Student: How does a binder grip a surface where acidic side chains lie beside exposed backbone and hydrophobic patches? That is the problem at this site on sulfurtransferase TusC from Hahella, and the binder is a nanobody.

The target sequence is MSAKRLLFVFSNSPFGNALGAEGLDAVLAASVFDQDVTLIFQLDGIYQLMKDGDTADIGIKDHRKGFKALEMYGVDTILVDAMDMEARGITESQLAIPAQPVDRTKITETIHQADAIFTF

The starting design is QVQLVESGGGLVQPGGSLRLSCAASGFTILLHRMYWVRQAPGKGPEWLSHMRPLTGSKKYTDSVKGRFTISRDNAKNTLYLQMNSLKPDDTAVYYCVAKKRFTIDIYYWGQGTQVTVSS

Predicted starting complex, target first:
Amino acid sequence: MSAKRLLFVFSNSPFGNALGAEGLDAVLAASVFDQDVTLIFQLDGIYQLMKDGDTADIGIKDHRKGFKALEMYGVDTILVDAMDMEARGITESQLAIPAQPVDRTKITETIHQADAIFTF
Amino acid sequence: QVQLVESGGGLVQPGGSLRLSCAASGFTILLHRMYWVRQAPGKGPEWLSHMRPLTGSKKYTDSVKGRFTISRDNAKNTLYLQMNSLKPDDTAVYYCVAKKRFTIDIYYWGQGTQVTVSS
Repeated sequence: MSAKRLLFVFSNSPFGNALGAEGLDAVLAASVFDQDVTLIFQLDGIYQLMKDGDTADIGIKDHRKGFKALEMYGVDTILVDAMDMEARGITESQLAIPAQPVDRTKITETIHQADAIFTF
Repeated sequence: QVQLVESGGGLVQPGGSLRLSCAASGFTILLHRMYWVRQAPGKGPEWLSHMRPLTGSKKYTDSVKGRFTISRDNAKNTLYLQMNSLKPDDTAVYYCVAKKRFTIDIYYWGQGTQVTVSS
């Protein structure tokens, strides 16, 4: 039986809601159950990946610790919309974990190939 | 420097067995999706098998399922392919491949090792 290709899209700011934390829990669960997991961060969702020094005063520190757990659970495909990074003045060095900036064509292809998509 | 070095290829008769090794350096194979890929003369690459990071879950293409076994030794940072019941159609250059973590389309390739199945 083939593993499902699951796509987790983080589009919402980490401020004032728990969607990022719920998304992270779902990603970790899917990874433990041997599913092919891809994360996309776009729009204000990119702020969920920012380092402490860039966002510590706005309460996203716990999300960053959670996303470092991705390394321990074997999540190996993490994409960020390059245009959304540029529009927000965010550079790769400001991200707490390595993520691949990709263009909209790659995002569209990735969405098209997914078996299921979850948004946060 | 990421490096993958395959060994263990050679000439073998039909029905025989070979074990390929891939010594990795510059990264930890436990944390990477690792693949075996082969390319026969005049054909495109065939992605035979992979192991998922950490869990080590294995997948095989139908042409080798039941005959080939992918495995790893994390302490030696080495990937293996045990090939049994070899057929002339298995003749190819075999490559060890690692996906760069957190990317969708960046791969590190070894130099390849030749496997020839012939009487």

Tutor: It has to balance charge and replace the hydrogen bonds of displaced water. At the start, binder Arg33, Arg52 and Lys99 face target Asp34, Asp36 and Asp76, while binder Phe102 and Ile104 lie along the strand containing target Thr77 to Leu79. All structures and outcomes here are computed, with nothing measured. Numbering is sequential along each chain and follows no antibody scheme.

Student: What does Ser57Asn do in the binder's CDR2?

Tutor: It is predicted to be neutral, so serine stays. Both side chains hydrogen-bond to target Asp34. The larger asparagine also rests against that residue, without evident benefit.

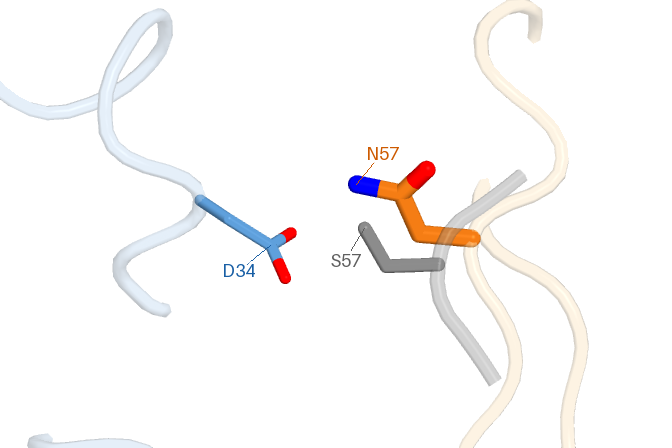
Ser57Asn is shown beside target Asp34, with the old side chain gray, the new one orange and the target's residues blue. In every panel, a dashed line is a polar contact in that particular model; only those that persist from model to model count as bonds in the text.

Student: And Arg52Val, in the same loop?

Tutor: That variant ranks lower and is dropped. Arginine forms a salt bridge with target Asp34 and hydrogen-bonds to the Gln35 backbone, whereas valine makes no lasting contact. Binder Arg33 also loses its bridge to target Asp36, and binder Pro53 its contact with target Gly74. Reach and positive charge probably matter here.

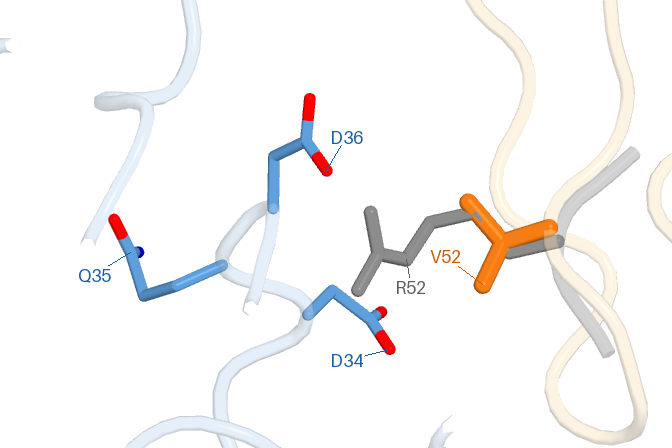
Arg52Val is shown with target Asp34, Gln35 and Asp36.

Student: How does Ile104Thr fare in CDR3?

Tutor: It is predicted to impair binding severely. Isoleucine nestles against target Thr77, Leu79, Lys106 and Thr110, and its backbone hydrogen-bonds to target Gln100. With threonine, the complex has no reliable arrangement. A smaller, more polar side chain presumably covers this patch poorly.

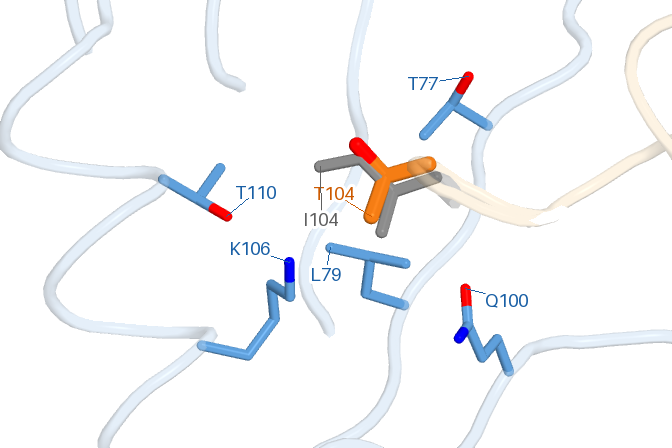
Ile104Thr appears among target Thr77, Leu79, Gln100, Lys106 and Thr110.

Student: What about Arg33Lys + Leu54Tyr + Arg101Phe, one edit in each CDR?

Tutor: The combination is far inferior by the score. Beforehand, Arg33 pairs with target Asp36 and Asp76, Leu54 lies against target Met72 and Gly74, and Arg101 only grazes target Glu71 and Asp76. The variant cannot be placed with confidence. Altered charge pairing or aromatic bulk could be responsible, but no edit is isolated.

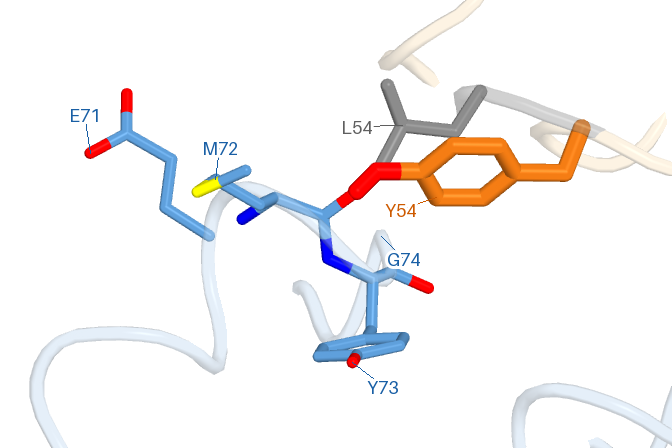
Leu54Tyr is drawn with target Glu71, Met72, Tyr73 and Gly74.

Student: And Leu54Tyr + Ile104Gly?

Tutor: This pair ranks far lower, again without a dependable binding geometry. Glycine removes the side chain that covers target Leu79 and its neighbors, which fits the threonine result. Yet tyrosine may also be too bulky beside target Met72 and Gly74. The starting design remains the best design so far.

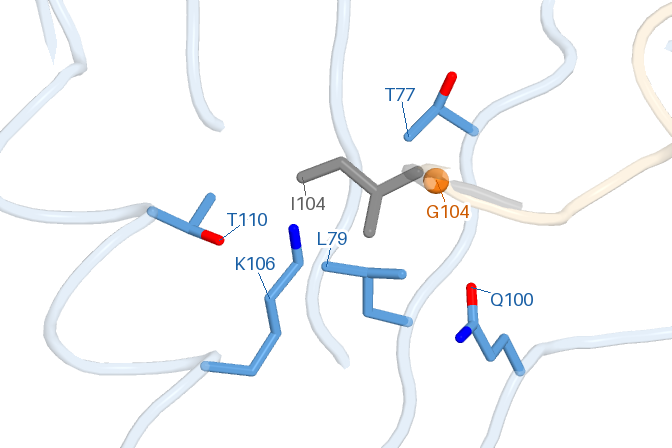
Ile104Gly is shown against target Thr77, Leu79, Gln100, Lys106 and Thr110.

Student: What comes of Leu54Ile + Thr55Arg in CDR2?

Tutor: Together they are predicted to improve binding, and both are carried forward. Ile54 keeps the contact with target Gly74 but loses Met72. Where Thr55 has no steady partner, Arg55 hydrogen-bonds to the backbone of target Ser31 and leans on Val32. The longer reach is a plausible explanation, though the two edits cannot be separated.

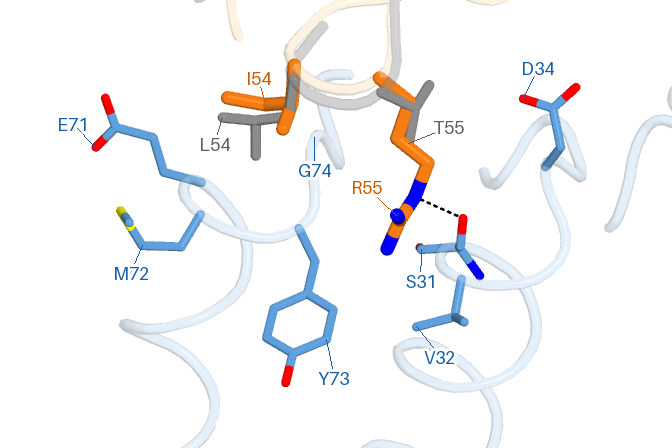
Leu54Ile + Thr55Arg is shown with target Ser31, Val32, Asp34 and Glu71 through Gly74.

Student: Building on that, what does Ile54Asp + Thr103Val do?

Tutor: It is computed to be strongly unfavorable, and no trustworthy pose emerges. In the best design so far, Ile54 touches target Gly74, and Thr103 in CDR3 touches target Gln100. Aspartate brings negative charge toward an acidic surface, while valine removes a hydroxyl. Either could contribute.

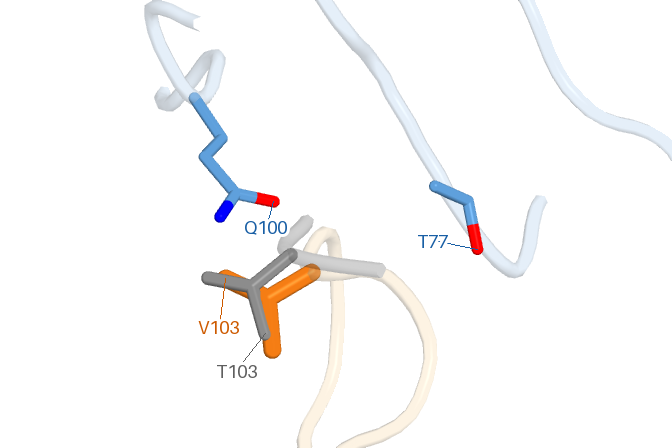
Thr103Val appears beside target Thr77 and Gln100.

Student: How about Lys59His, toward the end of CDR2?

Tutor: It ranks higher and joins the best design so far. Lysine only brushes target Ala3, and histidine lightly brushes Ala3 and Asp34. Such faint contacts do not explain the gain.

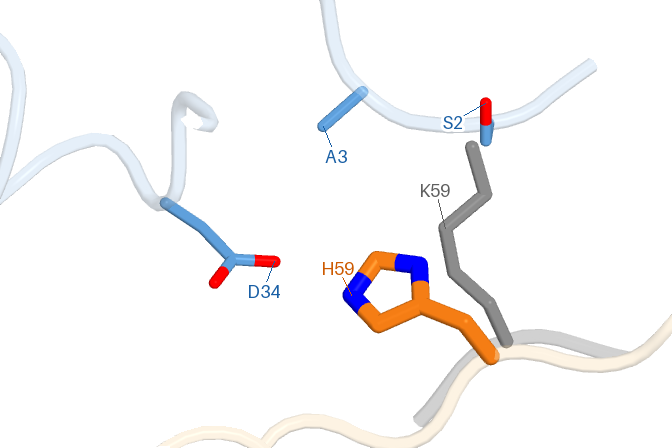
Lys59His is drawn near target Ser2, Ala3 and Asp34.

Student: What happens with Arg52Glu + Lys100Arg + Asp105Leu?

Tutor: These edits are predicted to be highly deleterious, leaving the binder's placement uncertain. Glutamate reverses the charge facing target Asp34 and Asp36. In CDR3, leucine cannot reproduce Asp105's salt bridge to target Lys106 or its hydrogen bond to target Gln100, while binder Lys100 hardly reaches target Asp76 to begin with. Lost charge pairing is a likely cause, with each edit's share unknown.

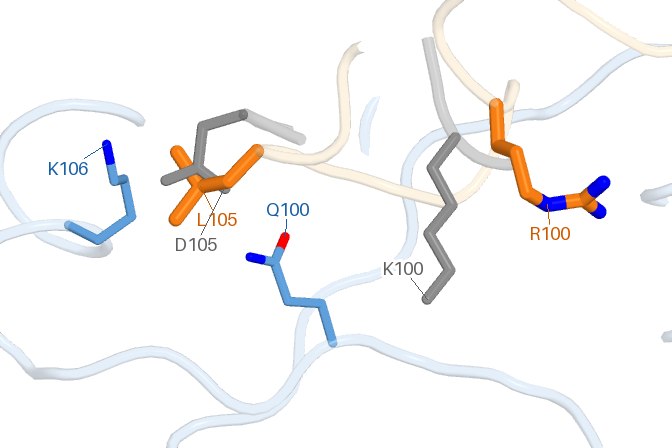
Asp105Leu + Lys100Arg is shown with target Gln100 and Lys106, the variant being laid onto the earlier design's pose.

Student: And Pro53Tyr alone, in CDR2?

Tutor: It ranks far lower, with no convincing complex. Proline sits against target Gly74 and Asp76, and its ring restricts the binder's backbone. Tyrosine may crowd that spot, change the loop's shape, or both.

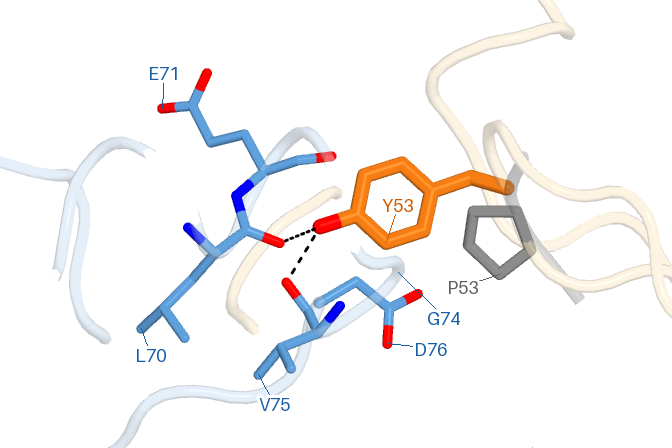
Pro53Tyr appears with target Leu70, Glu71, Gly74, Val75 and Asp76.

Student: What of Pro53His + Lys99Arg + Thr103Asn?

Tutor: By the score it is far inferior, despite plentiful contacts. His53 retains proline's partners and adds target Glu71 and a hydrogen bond to the Val75 backbone. In CDR3, Arg99 preserves lysine's polar links to target Asp76 and Thr77, and Asn103 hydrogen-bonds to target Gln100.

However, binder Arg52 gives up its salt bridge with target Asp34 while gaining hydrogen bonds to Ser31 and Gly74, and binder Ile54 leaves target Gly74. This suggests a costly rearrangement of CDR2, though which edit drives it is unclear.

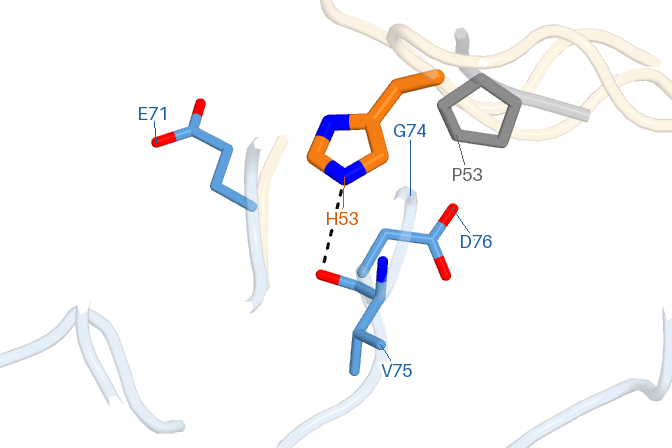
Pro53His is shown beside target Glu71, Gly74, Val75 and Asp76.

Student: How does Arg55Lys + Phe102Ser compare?

Tutor: Binding is predicted to be greatly impaired, and the pose is unresolved. Phe102 contacts target Glu71, Asp76, Ile78 and Pro98, and pairs backbone to backbone with Asp76 and Ile78. Serine lacks the ring that may hold this pairing in place. Lysine may also fail to match Arg55's hydrogen bonds to the backbone of target Ser31 and Tyr73.

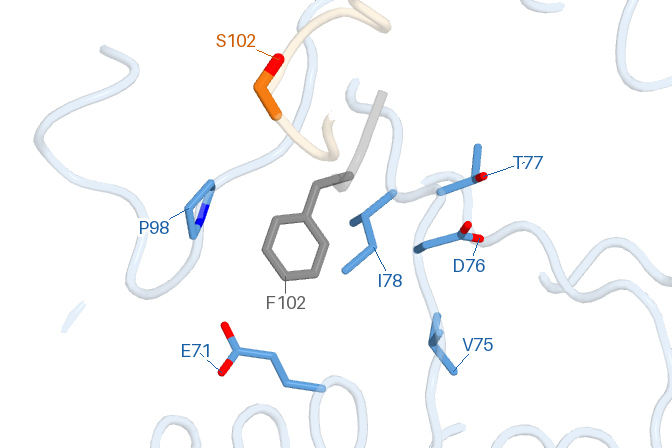
Phe102Ser is laid onto the earlier design's pose, with target Glu71, Val75 through Ile78, and Pro98.

Student: What does Ile104Leu do?

Tutor: It ranks about level, so isoleucine stays. Leucine keeps the contacts with target Thr77, Leu79 and Lys106 and the backbone bond to Gln100. Elsewhere, binder Arg55 trades its bond to target Ser31 for contact with Val32, and binder Asp105 loses its bond to target Gln100. Taken with threonine and glycine, this suggests that hydrophobic bulk matters more here than exact branching.

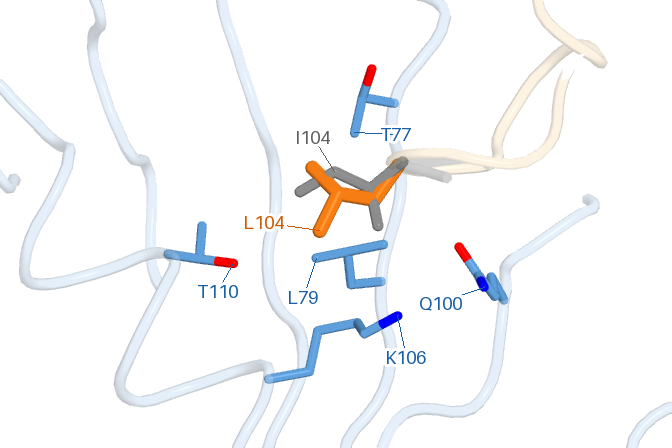
Ile104Leu is drawn among target Thr77, Leu79, Gln100, Lys106 and Thr110.

Student: And Ser57Tyr + Phe102Ile?

Tutor: That pair is computed to be very unfavorable, with no credible placement. Tyrosine puts a large ring where serine hydrogen-bonds to target Asp34, and isoleucine removes the flat ring lying by target Ile78 and Pro98. Being hydrophobic may not suffice at binder position 102, but the tyrosine prevents a firm conclusion.

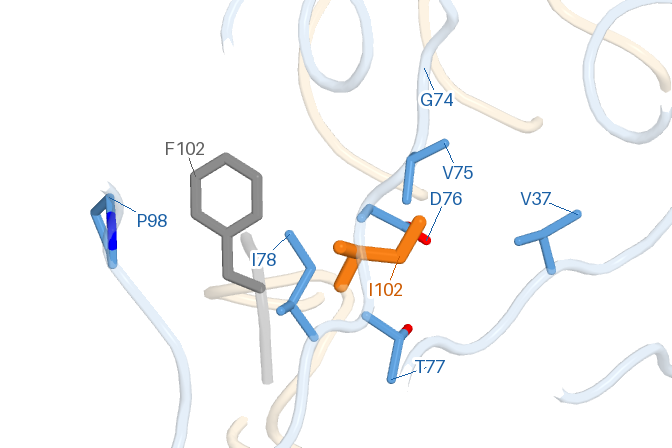
Phe102Ile appears with target Val37, Gly74 through Ile78, and Pro98.

Student: What about Arg33Thr in CDR1?

Tutor: It is predicted to be deleterious, so arginine stays. Salt bridges to target Asp36 and Asp76 give way to a hydrogen bond with Asp76. Binder Arg52 picks up target Asp36, and binder Leu31 and Arg55 gain contact with target Glu71 and Val32, respectively, while binder Lys99 sits less closely on target Asp76. These adjustments apparently cannot replace a positive charge spanning the aspartates.

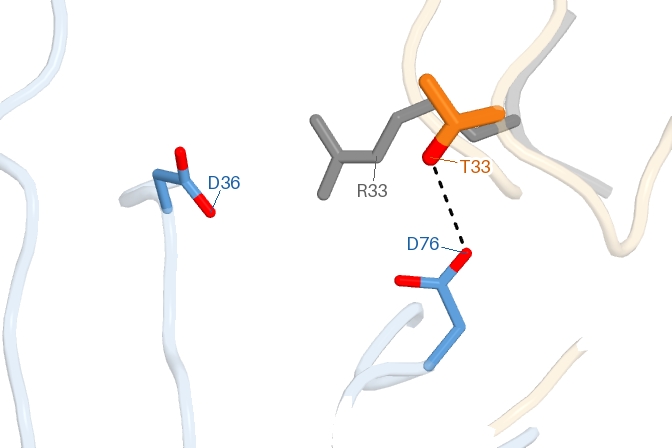
Arg33Thr is shown with target Asp36 and Asp76.

Student: How does Arg52Lys + Ser57Asn + Arg101Leu fare?

Tutor: It is superior by the score, and all three edits are kept. Lys52 forms salt bridges with target Asp34 and Asp36, where arginine bridges only to Asp34, and retains the bond to the Gln35 backbone. Asn57 rests against target Asp34 in place of serine's hydrogen bond. Leu101 settles onto target Glu71 and Asp76, which arginine only skims. Binder His59 also gains a hydrogen bond to target Asp34, and binder Phe102 reaches target Ile97.

Better charge pairing and closer packing may both help. Ser57Asn alone is predicted to be neutral in the starting design, but its role in this combination is unknown.

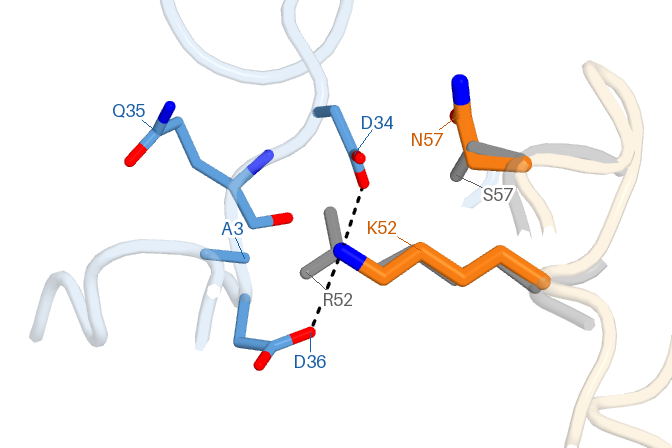
Arg52Lys + Ser57Asn is drawn with target Ala3, Asp34, Gln35 and Asp36.

Student: Which design is the best overall?

Tutor: That last variant, which ranks far higher than the start and has a confidently predicted interface. It carries Arg52Lys + Leu54Ile + Thr55Arg + Ser57Asn + Lys59His + Arg101Leu.

Its sequence is QVQLVESGGGLVQPGGSLRLSCAASGFTILLHRMYWVRQAPGKGPEWLSHMKPIRGNKHYTDSVKGRFTISRDNAKNTLYLQMNSLKPDDTAVYYCVAKKLFTIDIYYWGQGTQVTVSS

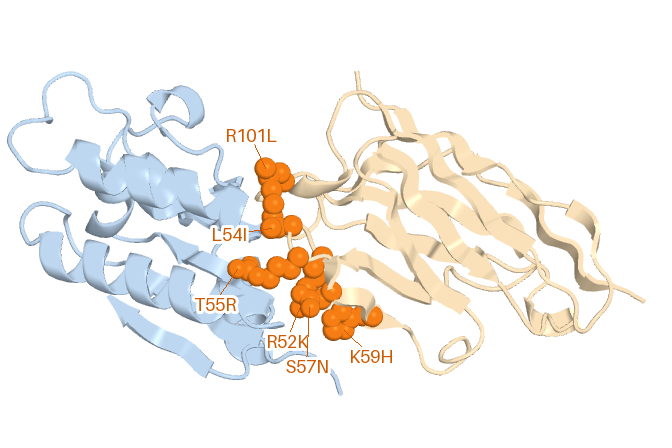
The whole final complex is shown with the target pale blue, the binder pale orange and the side chains that differ from the start as orange spheres.

Student: So what does this target want from a binder?

Tutor: The predictions favor long, positive side chains facing target Asp34, Asp36 and Asp76: arginine at binder position 33 and lysine or arginine at 52. They also favor compact Pro53 beside target Gly74, and isoleucine or leucine at binder position 104 over target Leu79. Single edits support the importance of each of these positions.

Binder Phe102 supplies aromatic packing and backbone pairing, Lys99 bonds to target Asp76 and Thr77, and binder Asp105 pairs with target Lys106. Keeping them looks prudent, although they are changed only in combinations. Likewise, binder Ile54, Arg55 and Leu101 are favored as members of groups, while His59 is favored on its own for unclear reasons.

The predictions argue against removing the positive charge at binder positions 33 and 52, placing bulky aromatics at 53, or making 104 small or polar. Less certainly, they disfavor tyrosine or aspartate at 54 and losing the ring at 102. New contacts are expected to help most when the charge pairing and hydrophobic fit around them survive.